The binder covered a patch of the chaperone NapD from Betaproteobacteria where β-strands lay beside a helix, together with the protein's acidic C-terminal tail. The binder was a nanobody (VHH). None of its variants was made or assayed, and all structures and binding effects described here are predictions.

Target sequence: MKIVSLVLKYLPEHTRDVQLGVEAVPGASVAHDQGDGRMLVLIEDGEGYAVSDSIIQVHHVPHVMSVTLAYEYCDDALEPEEA

Starting nanobody: QVQLQESGGGLVQPGGSLRLSCAASGFTIEYNLMYWVRQAPEKGLEWVSTIFGRRGRTYYADSVKGRFTVSRDNAKNTLYLQMNSLKPEDAAQYYCAKGIFINGRIRAAYRGQGTQVTVSS

Predicted structure:
Amino acid sequence: MKIVSLVLKYLPEHTRDVQLGVEAVPGASVAHDQGDGRMLVLIEDGEGYAVSDSIIQVHHVPHVMSVTLAYEYCDDALEPEEA
Amino acid sequence: QVQLQESGGGLVQPGGSLRLSCAASGFTIEYNLMYWVRQAPEKGLEWVSTIFGRRGRTYYADSVKGRFTVSRDNAKNTLYLQMNSLKPEDAAQYYCAKGIFINGRIRAAYRGQGTQVTVSS
């Protein structure tokens, strides 16, 4: 299973709208956001959608200023490293 | 300031159940990766479970699949671990942790002081 990470930038006044918009995209979940205008989004492989289409949909979420593809993860990347 | 406080540990018999809680402050758990990890005597830190996203996507270590369930109450900003069918090998200090974003990678950080789970007949 492949997981793609995206870094989103937005104005903090739109935090809630962006969070909701991202979570409506197939396979997408907010993985890190502190309301400071920078958000990490993970997109997982799944049925009924293409990851490439979901990446495009994240770009179209209202109030998203920029989207940068950061990394592709394997399943084991969701296990924590030692702090 | 990010803070996590674990509770709900105790002594149970094999086959018993416990529910652990992790109260979070200084951030919103709904939009952050949250972890349960544990440490038994003479062992390193072991990953137990992960939860993230609005829909509560969950992942589990093989050793606990089918027995443990991670969940959260976003309104109370609290993470839970329901532990069923406990075995002696589950005895450990249990910690919750928050993911942080460093160089495009997520690492576990900000774990609390932990809560002790002891399993003995």
């Amino acid at each position: 299973m492949k997981i793609v990470s995206l870094v989103l930038k937005y104005l903090p006044e739109h935090t809630r709208d962006v969070q909701l918009g991202v979570e409506a995209v197939p396979g997408a979940s907010v993985a890190h956001d502190q309301g400071d205008g920078r958000m990490l989004v993970l997109i997982e492989d799944g049925e009924g959608y293409a990851v490439s289409d979901s990446i495009i949909q994240v770009h179209h979420v209202p109030h998203v200023m920029s989207v940068t593809l950061a990394y592709e993860y394997c399943d084991d990347a969701l296990e924590p490293e030692e702090a | 300031q990010v803070q996590l406080q674990e509770s709900g540990g105790g002594l149970v018999q094999p086959g018993g159940s416990l529910r652990l809680s992790c109260a979070a402050s200084g951030f919103t758990i709904e939009y952050n990766l949250m972890y349960w990890v544990r440490q038994a005597p003479e062992k390193g830190l072991e990953w137990v479970s992960t939860i993230f996203g609005r829909r509560g996507r969950t992942y589990y270590a093989d050793s606990v699949k089918g027995r443990f369930t991670v969940s959260r109450d976003n309104a109370k900003n609290t993470l839970y671990l329901q532990m069923n069918s406990l075995k002696p090998e589950d005895a450990a200090q249990y910690y919750c942790a928050k993911g942080i974003f460093i160089n495009g990678r997520i690492r576990a950080a900000y774990r609390g002081q932990g809560t002790q789970v002891t399993v003995s007949s």

Numbering runs sequentially along each chain, not by an antibody scheme. Each swap was made on the baseline, the best design up to that point.

In the first trial, Arg107→Thr in CDR3 was disfavored by the calculation. The arginine had lain against Glu81 of the target's tail and formed a salt bridge with it. The variant could not be placed reliably, but a short, neutral threonine presumably forfeited that charge pairing.

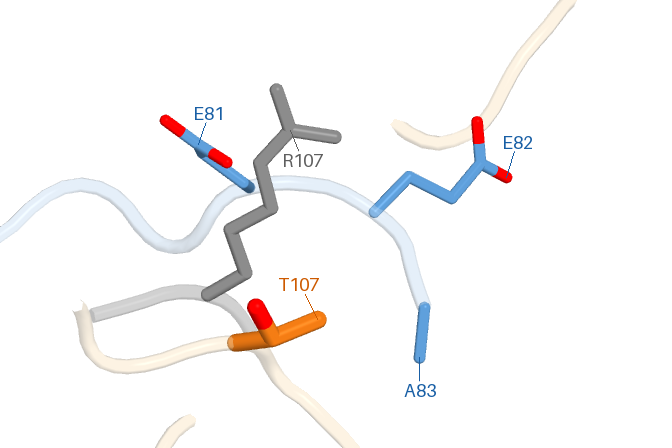
Arg107→Thr near target Glu81, Glu82 and Ala83, with the old side chain gray, the new one orange and target residues blue. The close-ups each come from a single predicted structure, whose polar contacts are dashed; the text goes by what most predictions agree on, which may be fewer bonds.

Gly53→Ile in CDR2 was predicted to impair binding. The glycine had only grazed target Glu23, Ser29 and Val30, and no dependable complex emerged with isoleucine. A bulky, β-branched residue may not have fitted so near the target's strand.

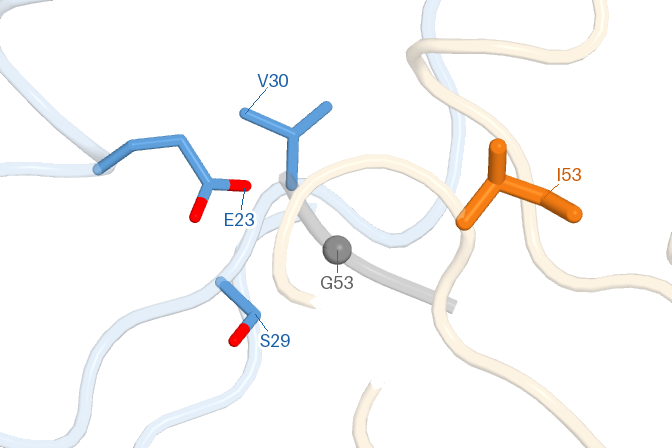
Gly53→Ile, laid onto the earlier design's pose, with target Glu23, Ser29 and Val30.

Phe101→Leu in CDR3 was predicted to improve binding and entered the baseline. The phenyl ring had rested on target Val7, His32, Arg38 and Leu40, whereas leucine kept only His32 and Leu40. The contacts alone did not explain the gain, though a smaller aliphatic group may have settled more easily against the sheet.

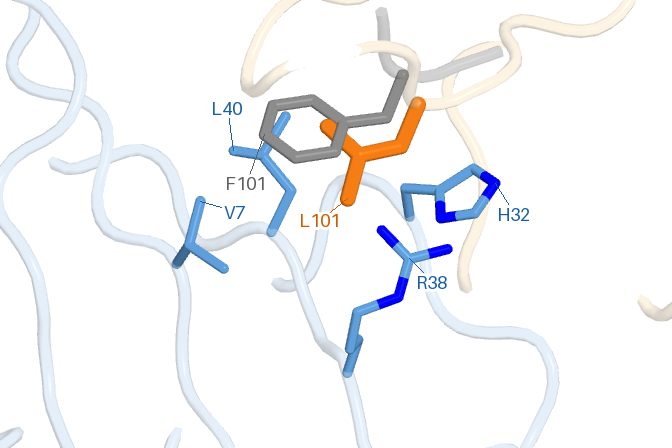
Phe101→Leu with target Val7, His32, Arg38 and Leu40.

The calculation strongly disfavored Leu33→Ala in CDR1. The leucine had both packed against target Ala31 and shared a main-chain hydrogen bond with it. Alanine could in principle make the same bond, yet its binding mode was uncertain, suggesting that the larger side chain helped seat the loop.

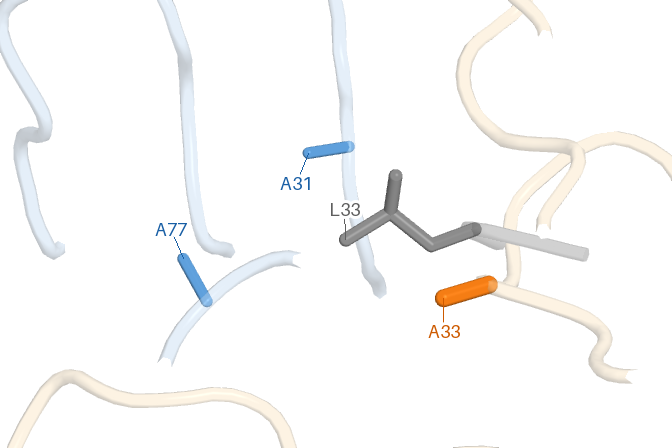
Leu33→Ala with target Ala31 and Ala77.

Tyr59→Leu in CDR2 was predicted to impair binding severely. Tyrosine had touched target Met1, Glu44 and Leu78 and hydrogen-bonded to Glu44, while leucine reached only Leu78. A hydrogen bond gained between binder Lys98 and target His32 evidently did not make up for the broad ring and its hydroxyl.

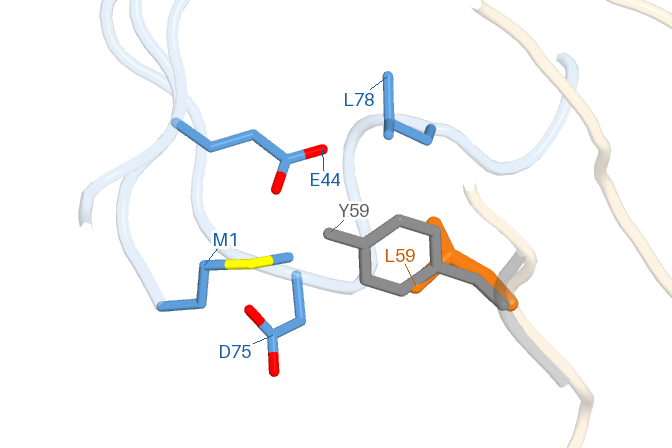
Tyr59→Leu with target Met1, Glu44, Asp75 and Leu78.

Tyr31→Trp in CDR1 was strongly favored by the calculation and joined Leu101 in the baseline. Both rings packed against target Gln19 and Val30, and the main-chain bond to Asp33 persisted. Tryptophan gave up hydrogen bonds to target Arg16 and the His32 backbone, but made one to Gln19 and extended its packing to Glu23.

Nearby, binder Asn32 gained a hydrogen bond to target His32, and binder Gly53 a main-chain bond to target Val30. The larger indole probably filled the space between helix and strand better, outweighing a lost contact of binder Ala108 with target Pro80 and the approach of binder Arg54 to the like-charged target Arg16.

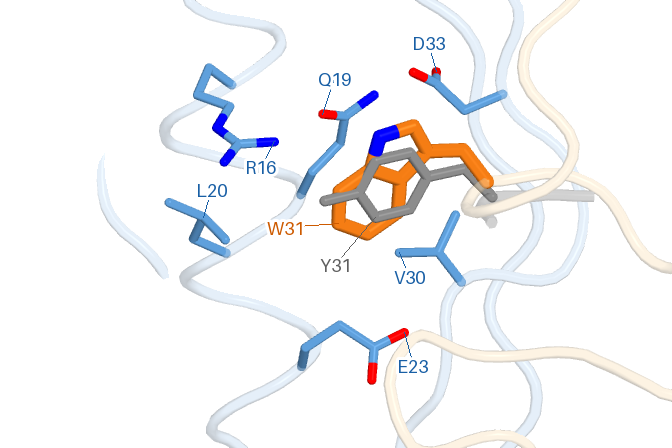
Tyr31→Trp with target Arg16, Gln19, Leu20, Glu23, Val30 and Asp33.

At the same position, Trp31→Arg was predicted to impair binding greatly. The indole's fit against target Gln19, Glu23 and Val30 gave way to a complex too uncertain to interpret. Arginine offered no broad aromatic face, and its charge may have been unwelcome near target Arg16.

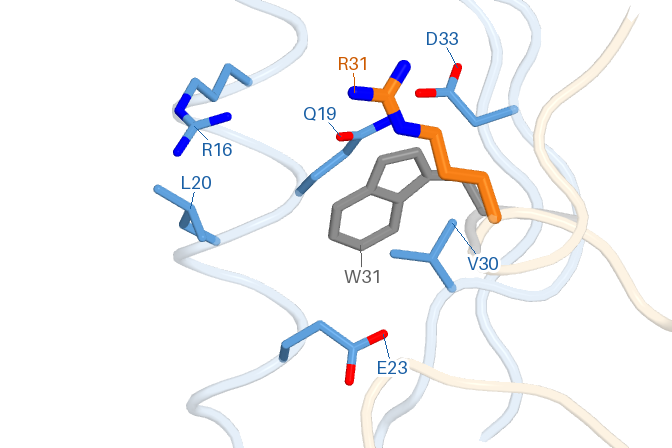
Trp31→Arg with target Arg16, Gln19, Leu20, Glu23, Val30 and Asp33.

The next trial, Gly53→Ser, was heavily disfavored by the calculation. Serine kept the main-chain bond to target Val30 and added hydrogen bonds to Glu23 and Ser29, so its own contacts did not account for the result. Elsewhere, however, binder Asn32 lost its bond to target His32, and binder Arg57 and Tyr59 stopped packing against target Glu44. Taken with the isoleucine trial, this suggested that the loop relied on glycine's small size or backbone freedom.

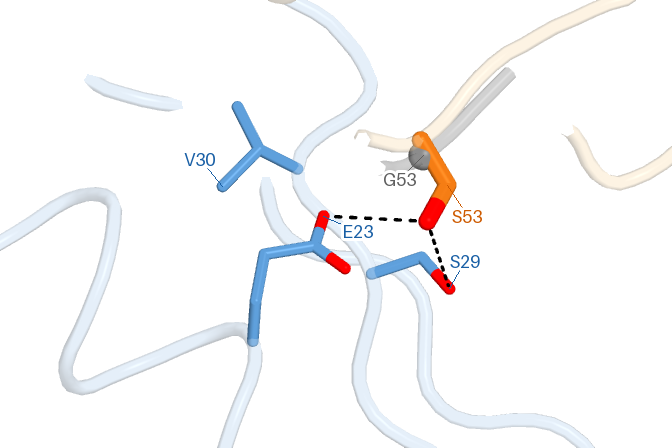
Gly53→Ser with target Glu23, Ser29 and Val30.

Tyr35→Ile in CDR1 was predicted to impair binding. Tyrosine had lain against Glu79 and Pro80 of the target's tail, and isoleucine retained only Pro80. Binder Ala108 gained contact with that proline but lost its main-chain bond to target Glu81, hinting that the tail had shifted.

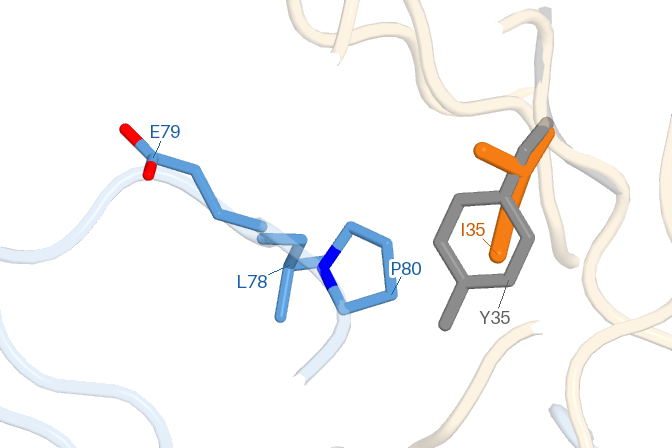
Tyr35→Ile with target Leu78, Glu79 and Pro80.

Tyr35→Phe was also disfavored by the calculation. Although only the hydroxyl was removed, contact with target Glu79 again disappeared while that with Pro80 remained. An aromatic ring alone was apparently insufficient here.

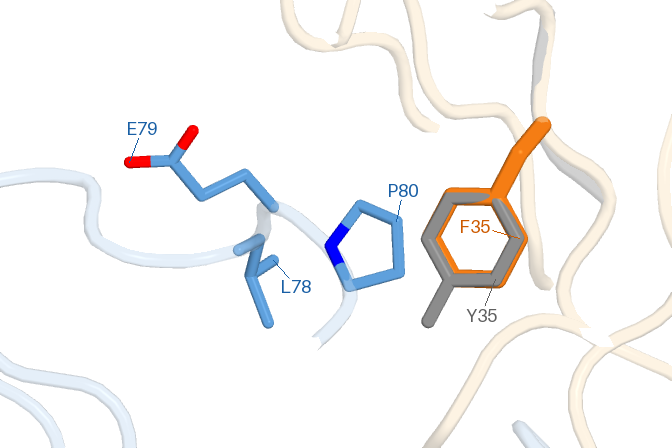
Tyr35→Phe with target Leu78, Glu79 and Pro80.

Trp31→Asn was predicted to impair binding sharply. Asparagine made main-chain bonds to target His32 and Asp33, but the packing against Gln19, Glu23 and Val30 vanished, along with the hydrogen bond to Gln19. Neighboring binder Asn32 also lost hydrogen bonds. Like the arginine trial, this pointed to a need for a large aromatic surface.

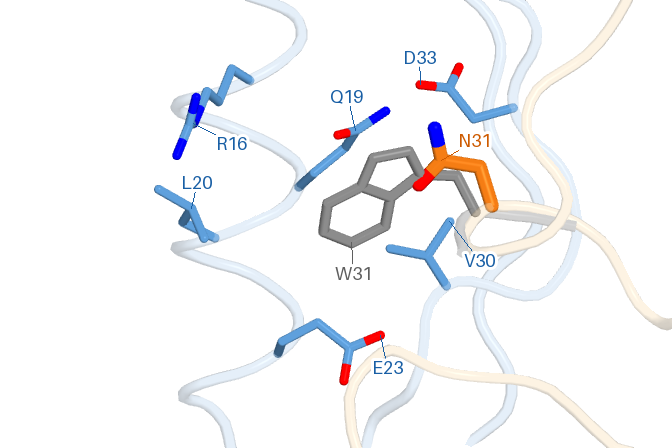
Trp31→Asn with target Arg16, Gln19, Leu20, Glu23, Val30 and Asp33.

The calculation strongly disfavored Arg55→Ser in CDR2. Arginine had merely brushed target Glu23, Gly27, Ala28 and Ser29, and serine stayed marginally in touch with Glu23. Such light contacts left the size of the penalty unexplained, although binder Tyr59 also lost its packing against target Glu44.

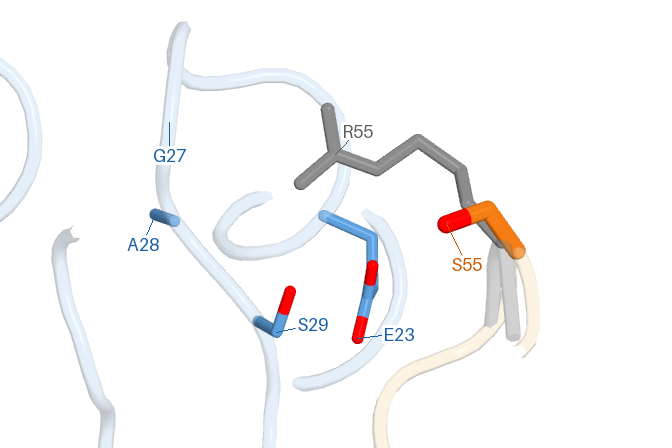
Arg55→Ser with target Glu23, Gly27, Ala28 and Ser29.

One residue away, Arg54→Ser was predicted to impair binding. Serine removed the positive charge near target Arg16 and preserved both the packing and the backbone hydrogen bond with Glu23, but it no longer reached Leu20. The long arginine side chain may have contributed more by lying along the helix than it cost in repulsion.

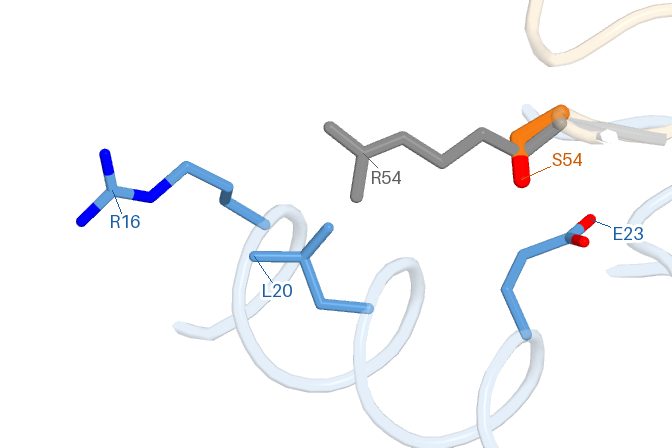
Arg54→Ser with target Arg16, Leu20 and Glu23.

Asn32→Leu in CDR1 was disfavored by a wide margin in the calculation. Asparagine had hydrogen-bonded to target His32, Gln34 and the backbone of Asp33, and the leucine variant yielded no trustworthy arrangement. Leucine's similar size could probably not replace the amide's donor and acceptor in this polar site.

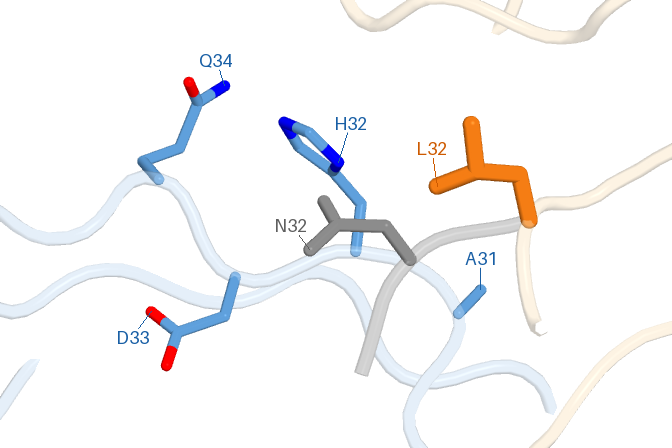
Asn32→Leu with target Ala31, His32, Asp33 and Gln34.

Tyr35→Lys left predicted binding essentially unchanged, and the baseline kept tyrosine. Lysine still packed against target Pro80 and replaced the ring's contact with Glu79 by hydrogen bonds to the backbone of Leu78 and Glu79. The bond from binder Ala108 to target Glu81 was lost here too, so that loss alone was unlikely to explain the isoleucine and phenylalanine results. What tyrosine and lysine shared was a long, polar-tipped side chain that reached target Glu79.

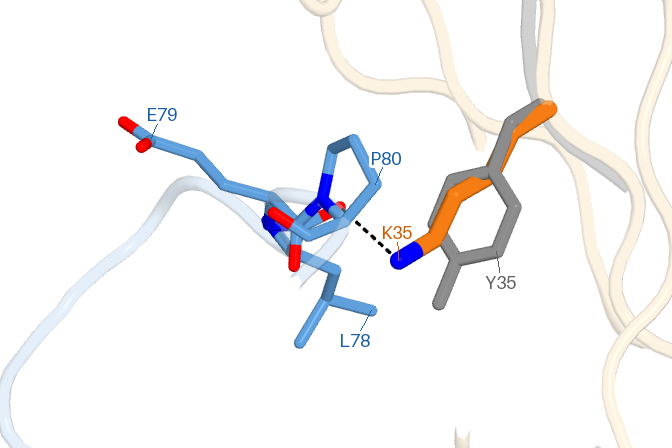
Tyr35→Lys with target Leu78, Glu79 and Pro80.

Arg57→Leu in CDR2 was predicted to impair binding. Arginine had packed against target Glu44 and formed a salt bridge with it, whereas leucine only skimmed Ser29 and Glu44. Binder Tyr59 also lost its packing on that glutamate, suggesting that the charge pair helped organize this corner of the interface.

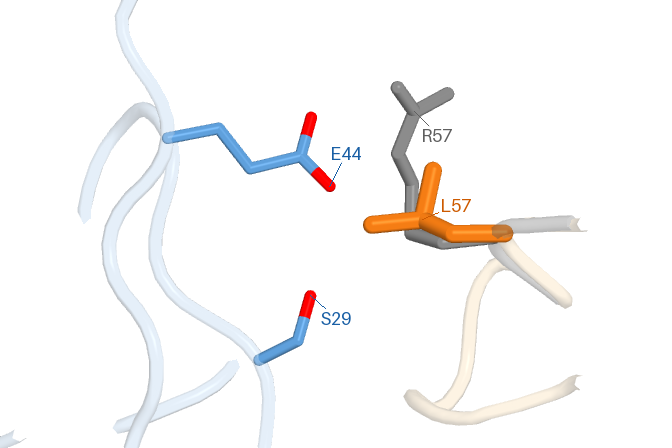
Arg57→Leu with target Ser29 and Glu44.

The best design overall carried Tyr31→Trp/Phe101→Leu and was strongly favored by the calculation over the starting nanobody.

Final sequence: QVQLQESGGGLVQPGGSLRLSCAASGFTIEWNLMYWVRQAPEKGLEWVSTIFGRRGRTYYADSVKGRFTVSRDNAKNTLYLQMNSLKPEDAAQYYCAKGILINGRIRAAYRGQGTQVTVSS

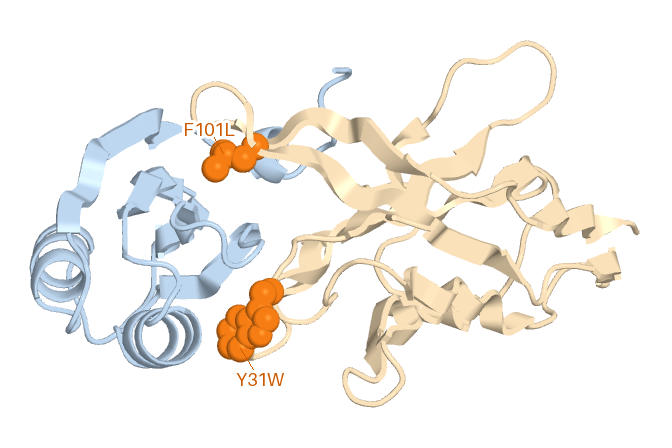
The final complex, with the target pale blue, the binder pale orange and the side chains of Tyr31→Trp/Phe101→Leu as orange spheres.

Against this surface of NapD, the predictions favored a CDR1 bonded along the target backbone from Ala31 to Asp33. On the binder, that meant a large aromatic at position 31, with tryptophan the best tried, a hydrogen-bonding amide at 32 and leucine's bulk at 33. In CDR2 they favored glycine at 53, arginines at 54 and 55, and Arg57 and Tyr59 together on target Glu44. Leucine was preferred to phenylalanine at binder position 101, while the target's acidic tail was best met by a long, polar-tipped residue at 35 and a positive charge at 107. The changes to avoid were adding a side chain at 53, trimming the packing residues at 31, 33 or 59, and replacing hydrogen-bonding or charged partners with side chains that were nonpolar or too short to reach.